A nanobody against the ATP synthase epsilon chain of Commensalibacter

The starting design is a nanobody that lies across strands and loops of the Commensalibacter ATP synthase epsilon chain, using all three CDRs and part of its framework. Every structure and binding outcome here is computed, not measured.

Target: MSIQLEIVSPEKVVVSQQVDMAVLPGLEGDIAAMEGHVPMILLLRGGVIHLYVGDKITDSFFVESGFAEMKETGCTVLAKEVKKLDELSEEVATKLLADLEESFKEAAKGNDAERQRELIDEMQNAQVMLELATSVKK

Starting design: EVQLVESGGGLVQPGGSLTLSCAASGSDISDDLLAWYRQAPGKKRELVAGINDEGLTVYADSVKGRFTISRDNAKNSVYLQMNSLRAEDTAVYYCAVLLYRGPLSLHWGQGTLVTVSS

In silico complex, binder last:
Amino acid sequence: MSIQLEIVSPEKVVVSQQVDMAVLPGLEGDIAAMEGHVPMILLLRGGVIHLYVGDKITDSFFVESGFAEMKETGCTVLAKEVKKLDELSEEVATKLLADLEESFKEAAKGNDAERQRELIDEMQNAQVMLELATSVKK
Amino acid sequence: EVQLVESGGGLVQPGGSLTLSCAASGSDISDDLLAWYRQAPGKKRELVAGINDEGLTVYADSVKGRFTISRDNAKNSVYLQMNSLRAEDTAVYYCAVLLYRGPLSLHWGQGTLVTVSS
């Protein structure tokens, strides 16, 4: 039994495939999309979507934020940023976080409040990516 | 191919109401997922509300109970009724559609400005 999963970013369709289940990072907690699920639409937090074939996770994707529509035989995720989890690395996430921290220090010196707010959001997402990258390496 | 045009923005006092409209042309959006987003100065674009083809809705916590998204498929349009407006609702509001026509495609309007100020 399977559902059609679509994960879409502003630039492209990142995933379009049949899966047995997708676990989504809903704001109220993780939720499974699978055949027969009651139709719903929900907000997503930054986190990981796990794709299952049988009992096994076959792919995982980090999503920054977005929302999902779940239907009986399909699930569509609209996400701001989508990255396949195996493309994340602790080294890349650490470097990104360090670069963002330096940019924040420069924006603070320039008293650029708008830029500071943007950078805080970017640093929060980078921290989630770092945590996920270290968890995957377990 | 699809064009989205928002309208209805403007200046309104706190506690006031506005109705935003988004008209689509070039494609029928009756079967598609529709949403309103907003972007305040210095902030990231954020979801306000979404509605699917069956009428199921989602709202950001900050607008729940005050805003209502609706669709009128005969007019190929989506609406956002905004009540009890607050200063923090000041933003450019954008409509979006996820078109389900062979390849999926995400489309945005140009935005309409809402200013809530006394």

Numbering is sequential along each chain, with no antibody scheme, and residues are the binder's unless marked as the target's. L33, A35, Y37 and L47 surround target F67. In CDR2, L56 and V58 cover target P39 through L43, N52 hydrogen-bonds to target E69, and D53 forms a salt bridge with target K71. In CDR3, L98, L104 and L106 lie over target E6, V8, P10 and L78. Framework K44 pairs with target E64.

The first design carries L56G in CDR2, and predicted binding is about the same. Leucine rests against target P39 and M40, whereas glycine only grazes target I41, so that packing seems to contribute little on balance. The starting design remains the running best.

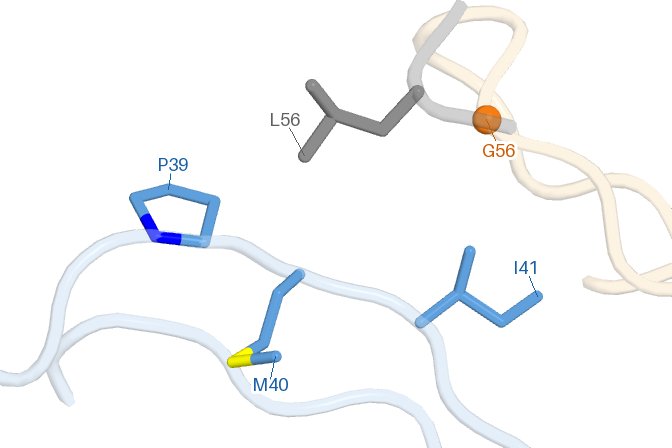
L56G beside target P39, M40 and I41, with the old side chain gray, the new one orange and target residues blue. In every panel, a dashed line is a polar contact in that particular model; the text follows the consensus of the predictions, so the two can differ.

With Y100R in CDR3, the design is predicted to bind far better. Tyrosine merely brushes target T76, while arginine forms a salt bridge with target E69. That pairing probably outweighs repulsion from nearby target K71. Elsewhere, K43 meets target E114 and V58 reaches target F67. Y100R enters the running best.

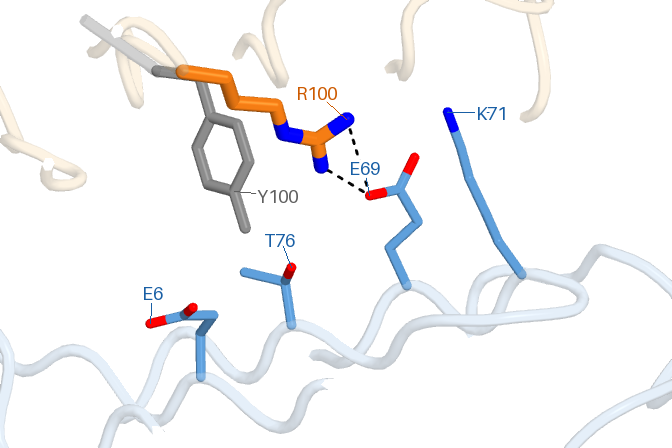
Y100R with target E6, E69, K71 and T76.

Y59W in CDR2 leaves predicted binding essentially unchanged and is not kept. Both rings hardly reach target L43, so the larger one finds nothing more to cover. K43 loses its contact with target E114 at no evident cost.

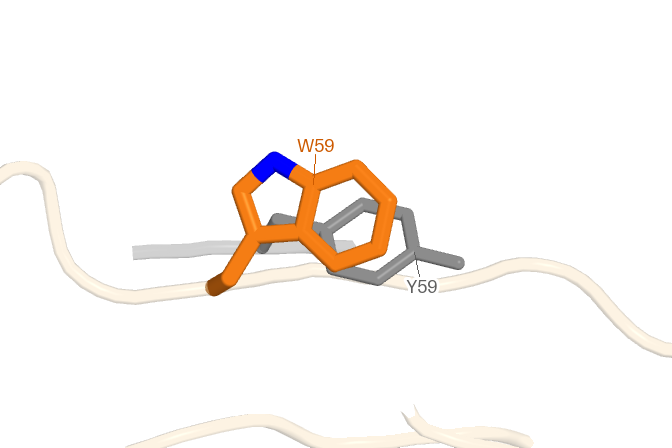
Y59W, with no target residue near enough to draw.

The next design pairs T57R in CDR2 with L106V in CDR3 and comes out behind in the prediction. Position 57 only skims target I41 with either side chain. L106 sits against target V8, P10 and L78, and the shorter valine gives up most of that contact, although W108 gains a hydrogen bond to the backbone of target P10. Lost packing is the likelier cause, but the substitutions are not separated. Neither is kept.

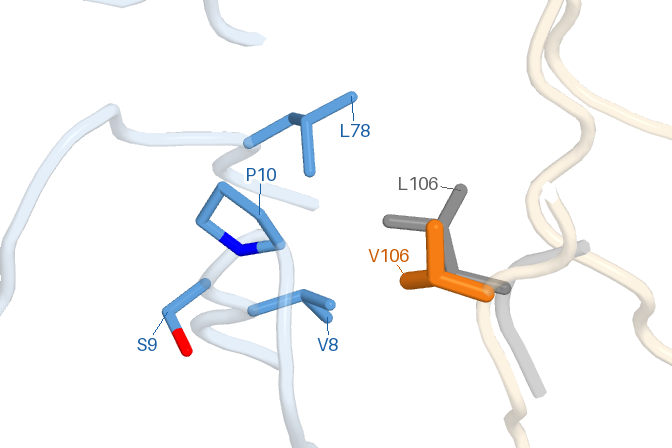
L106V with target V8, S9, P10 and L78.

With R100L and L104P in CDR3, predicted binding is far weaker. Leucine at 100 cannot form the salt bridge to target E69 and scarcely meets target E6 and T76. Proline at 104 keeps contact with target E6 and adds target V13, but may constrain the loop unfavorably. Either substitution could contribute, and both are dropped.

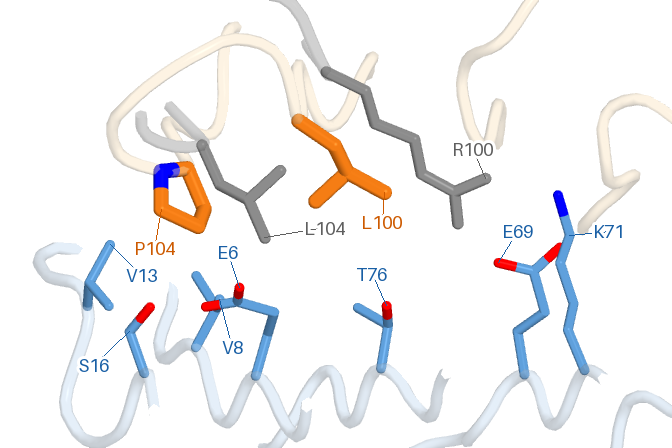
R100L and L104P among target residues including E6, V13, E69 and K71.

E54L in CDR2 together with L104I in CDR3 comes out ahead in the prediction. Glutamate at 54 makes only glancing contact with target P39 and K71, whereas leucine settles on the proline's nonpolar ring. Isoleucine at 104 stays against target E6 and also reaches target V13. K43 loses its contact with target E114. Added hydrophobic packing plausibly explains the gain, though the credit cannot be divided. Both substitutions join Y100R in the running best.

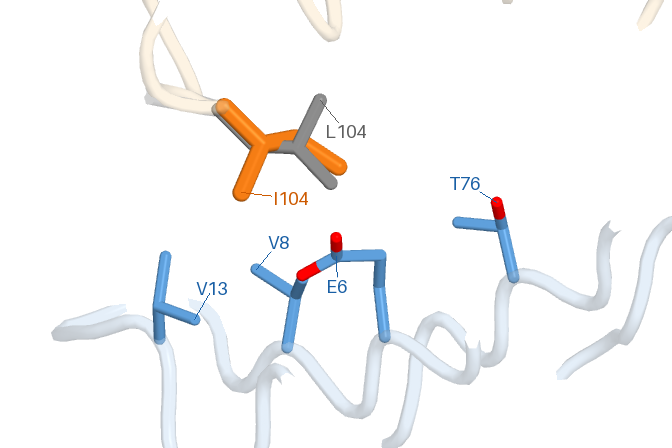
L104I with target E6, V8, V13 and T76.

R100Y and I104L restore the original CDR3, and this design is predicted to bind worse. Tyrosine now hydrogen-bonds to target E69 and T76, but the salt bridge is gone, and leucine no longer reaches target V13. Neutral hydrogen bonds apparently do not offset the two losses. R100 and I104 stay.

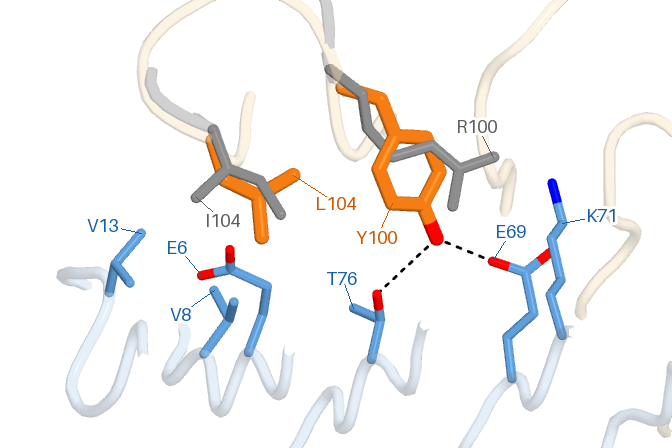
R100Y and I104L among target residues including E6, V13, E69 and T76.

Combining I104K with L106V makes predicted binding far weaker. Lysine forms a salt bridge with target E6 but loses target V13, while valine only skims the patch that L106 covers. L33 and L98 also lose target L78, and W108 loses target P10. The new charge pair seems a poor exchange for so much nonpolar contact, and neither substitution is retained.

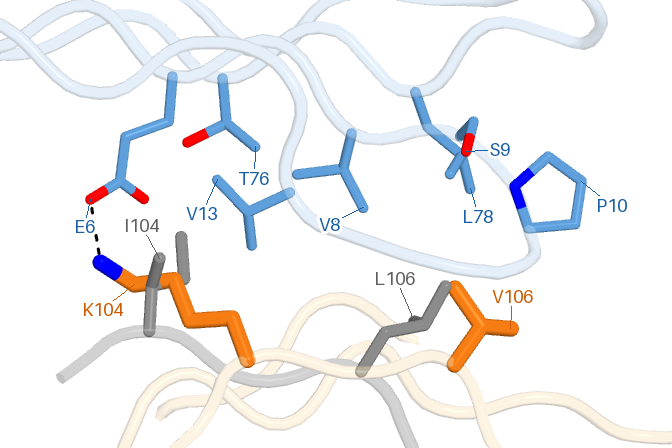
I104K and L106V among target residues including E6, V8, P10, V13 and L78.

The design with D53Y in CDR2 is predicted to bind worse. Tyrosine lies against target K71 but cannot replace aspartate's salt bridge. R100 shifts from target E69 to target E6 and T76, and L106 comes off target P10 and L78. The cost may reflect both the missing charge and these rearrangements. D53 stays.

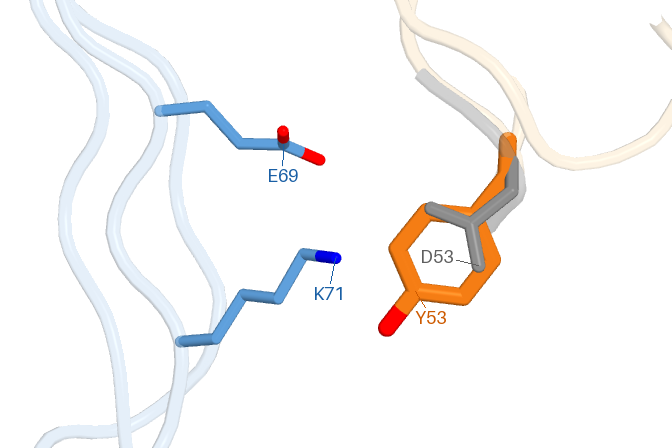
D53Y with target E69 and K71.

With G50A in CDR2, predicted binding is stronger. Glycine has only faint contact with target I41, whereas alanine's methyl group meets the ring of target F67, probably filling a small hydrophobic gap. Y37 takes over from L33 against target L78, and L54 gains contact with target K71. G50A is added to the running best.

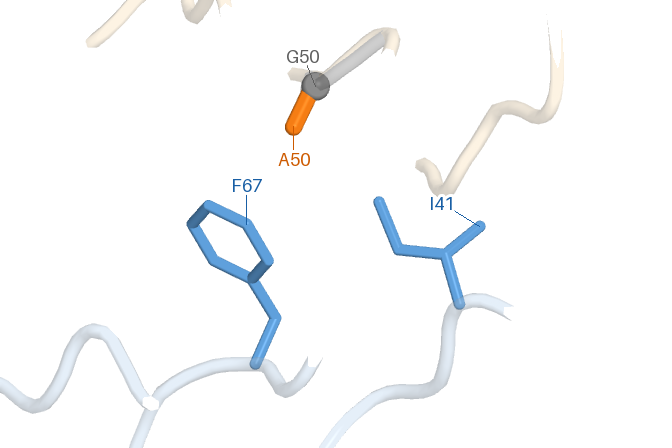
G50A with target I41 and F67.

Y59F comes out about level in the prediction and is not carried forward. With or without its hydroxyl, the ring only brushes target L43. Together with the tryptophan result, this suggests a peripheral position that accepts different aromatic residues.

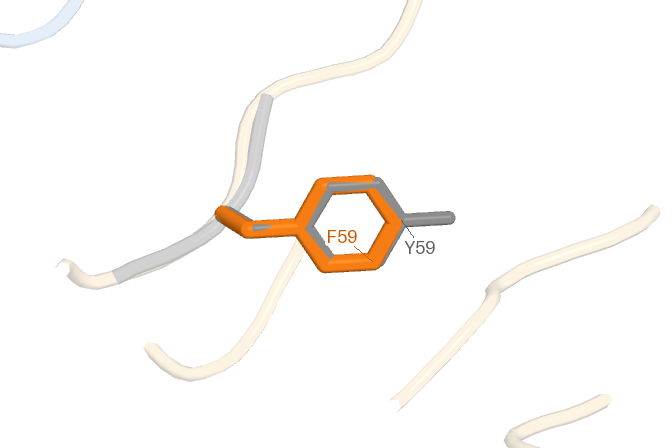
Y59F, with no target residue close enough to be shown.

D53K reverses a charge, and predicted binding is weaker. The salt bridge to target K71 disappears, and lysine, presumably repelled by that residue, finds no stable partner. R100 gains polar contacts with target E6 and T76, but Y37, L54 and L98 each lose some packing. The running best stands.

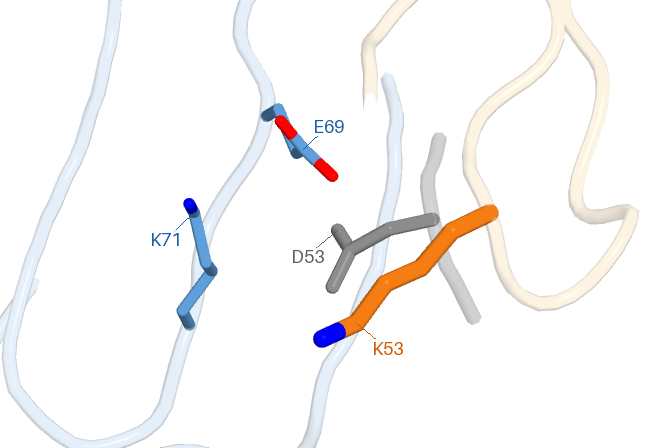
D53K with target E69 and K71.

The design carrying D53Q comes out behind in the prediction and is set aside. Neutral glutamine removes the like-charge encounter with target E69, yet it hardly engages target E69 or K71, and Y37, L54 and L106 lose contacts. Tyrosine, lysine and glutamine all suggest that aspartate's salt bridge is worth more than the neighboring repulsion costs.

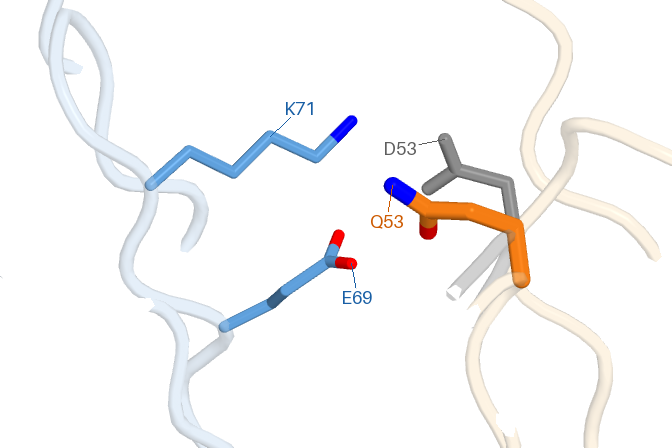
D53Q with target E69 and K71.

With N52H and D53E in CDR2, the design is predicted to bind far worse. Histidine still touches target E69 but lacks asparagine's hydrogen bond, while glutamate preserves the salt bridge to target K71. Y37, L54 and V58 lose packing, although K44 and R100 gain polar contacts. Keeping the charge is not sufficient here, perhaps because two larger side chains crowd the site. Both are dropped.

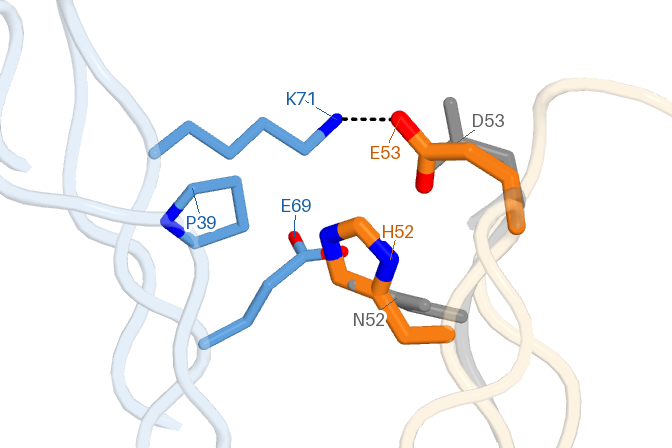
N52H and D53E with target P39, E69 and K71.

N52Q with I104V falls far behind in the prediction. Glutamine retains the hydrogen bond to target E69 and adds contact with target K71, while the smaller valine loses target V13. Y37, L54 and L98 lose packing as K44 and R100 gain polar contacts. These mixed changes do not readily explain the size of the drop or show which substitution causes it. Neither is kept.

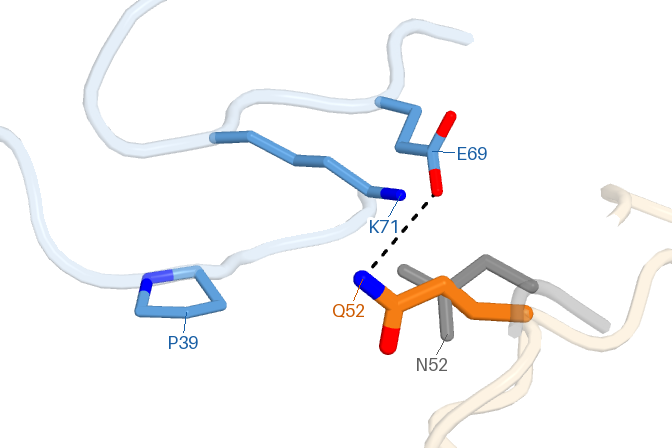
N52Q with target P39, E69 and K71.

L33N in CDR1 and L54K in CDR2 give far weaker predicted binding. In the running best, L33 rests on target F67, and L54 on target P39 and K71. The new design has no reliably modelled binding position, so its contacts cannot be read. Making two hydrophobic contact residues polar is a plausible cause, and both leucines stay.

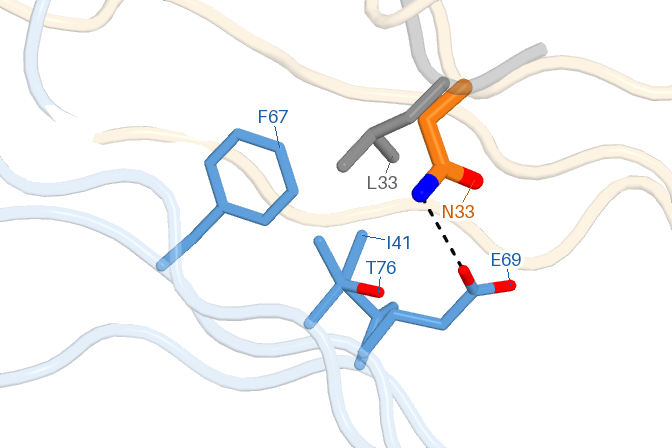
L33N with target I41, F67, E69 and T76.

The best design overall carries G50A, E54L, Y100R and L104I. It is predicted to bind far better than the starting design, and its interface is modelled with confidence.

Final design: EVQLVESGGGLVQPGGSLTLSCAASGSDISDDLLAWYRQAPGKKRELVAAINDLGLTVYADSVKGRFTISRDNAKNSVYLQMNSLRAEDTAVYYCAVLLRRGPISLHWGQGTLVTVSS

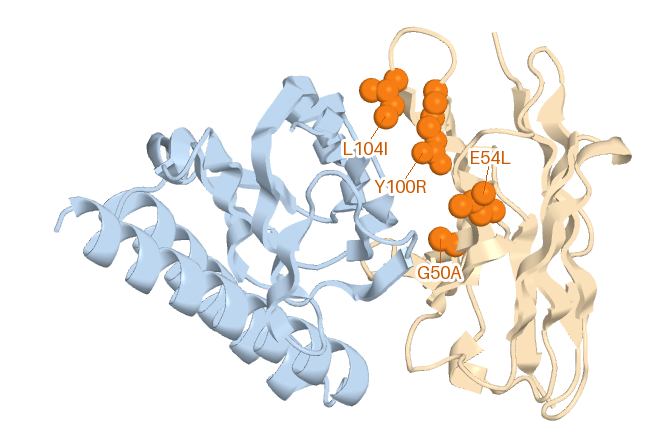
The final complex, with the target pale blue, the binder pale orange and side chains that differ from the start as orange spheres.

The predictions favor a binder that covers this target's nonpolar patches and pairs with its neighboring opposite charges. Target F67 takes hydrophobic contact from L33, L47, V58 and a small alanine at 50. Target V8, P10 and L78 are covered by Y37, L98, L106 and W108. Leucine at 54 and isoleucine at 104, favored as a pair, extend the packing to target P39 and V13. At the charged site, the predictions favor arginine at 100 for target E69 and aspartate at 53 for target K71, with a compact hydrogen-bonding asparagine at 52.

Glycine at 56 and aromatic exchanges at 59 make little predicted difference. The predictions argue against removing the negative charge at 53. On the evidence of paired substitutions, they also disfavor replacing R100, enlarging 52, shortening 104 or 106 to valine, placing proline or lysine at 104, and exchanging the leucines at 33 and 54 for polar residues.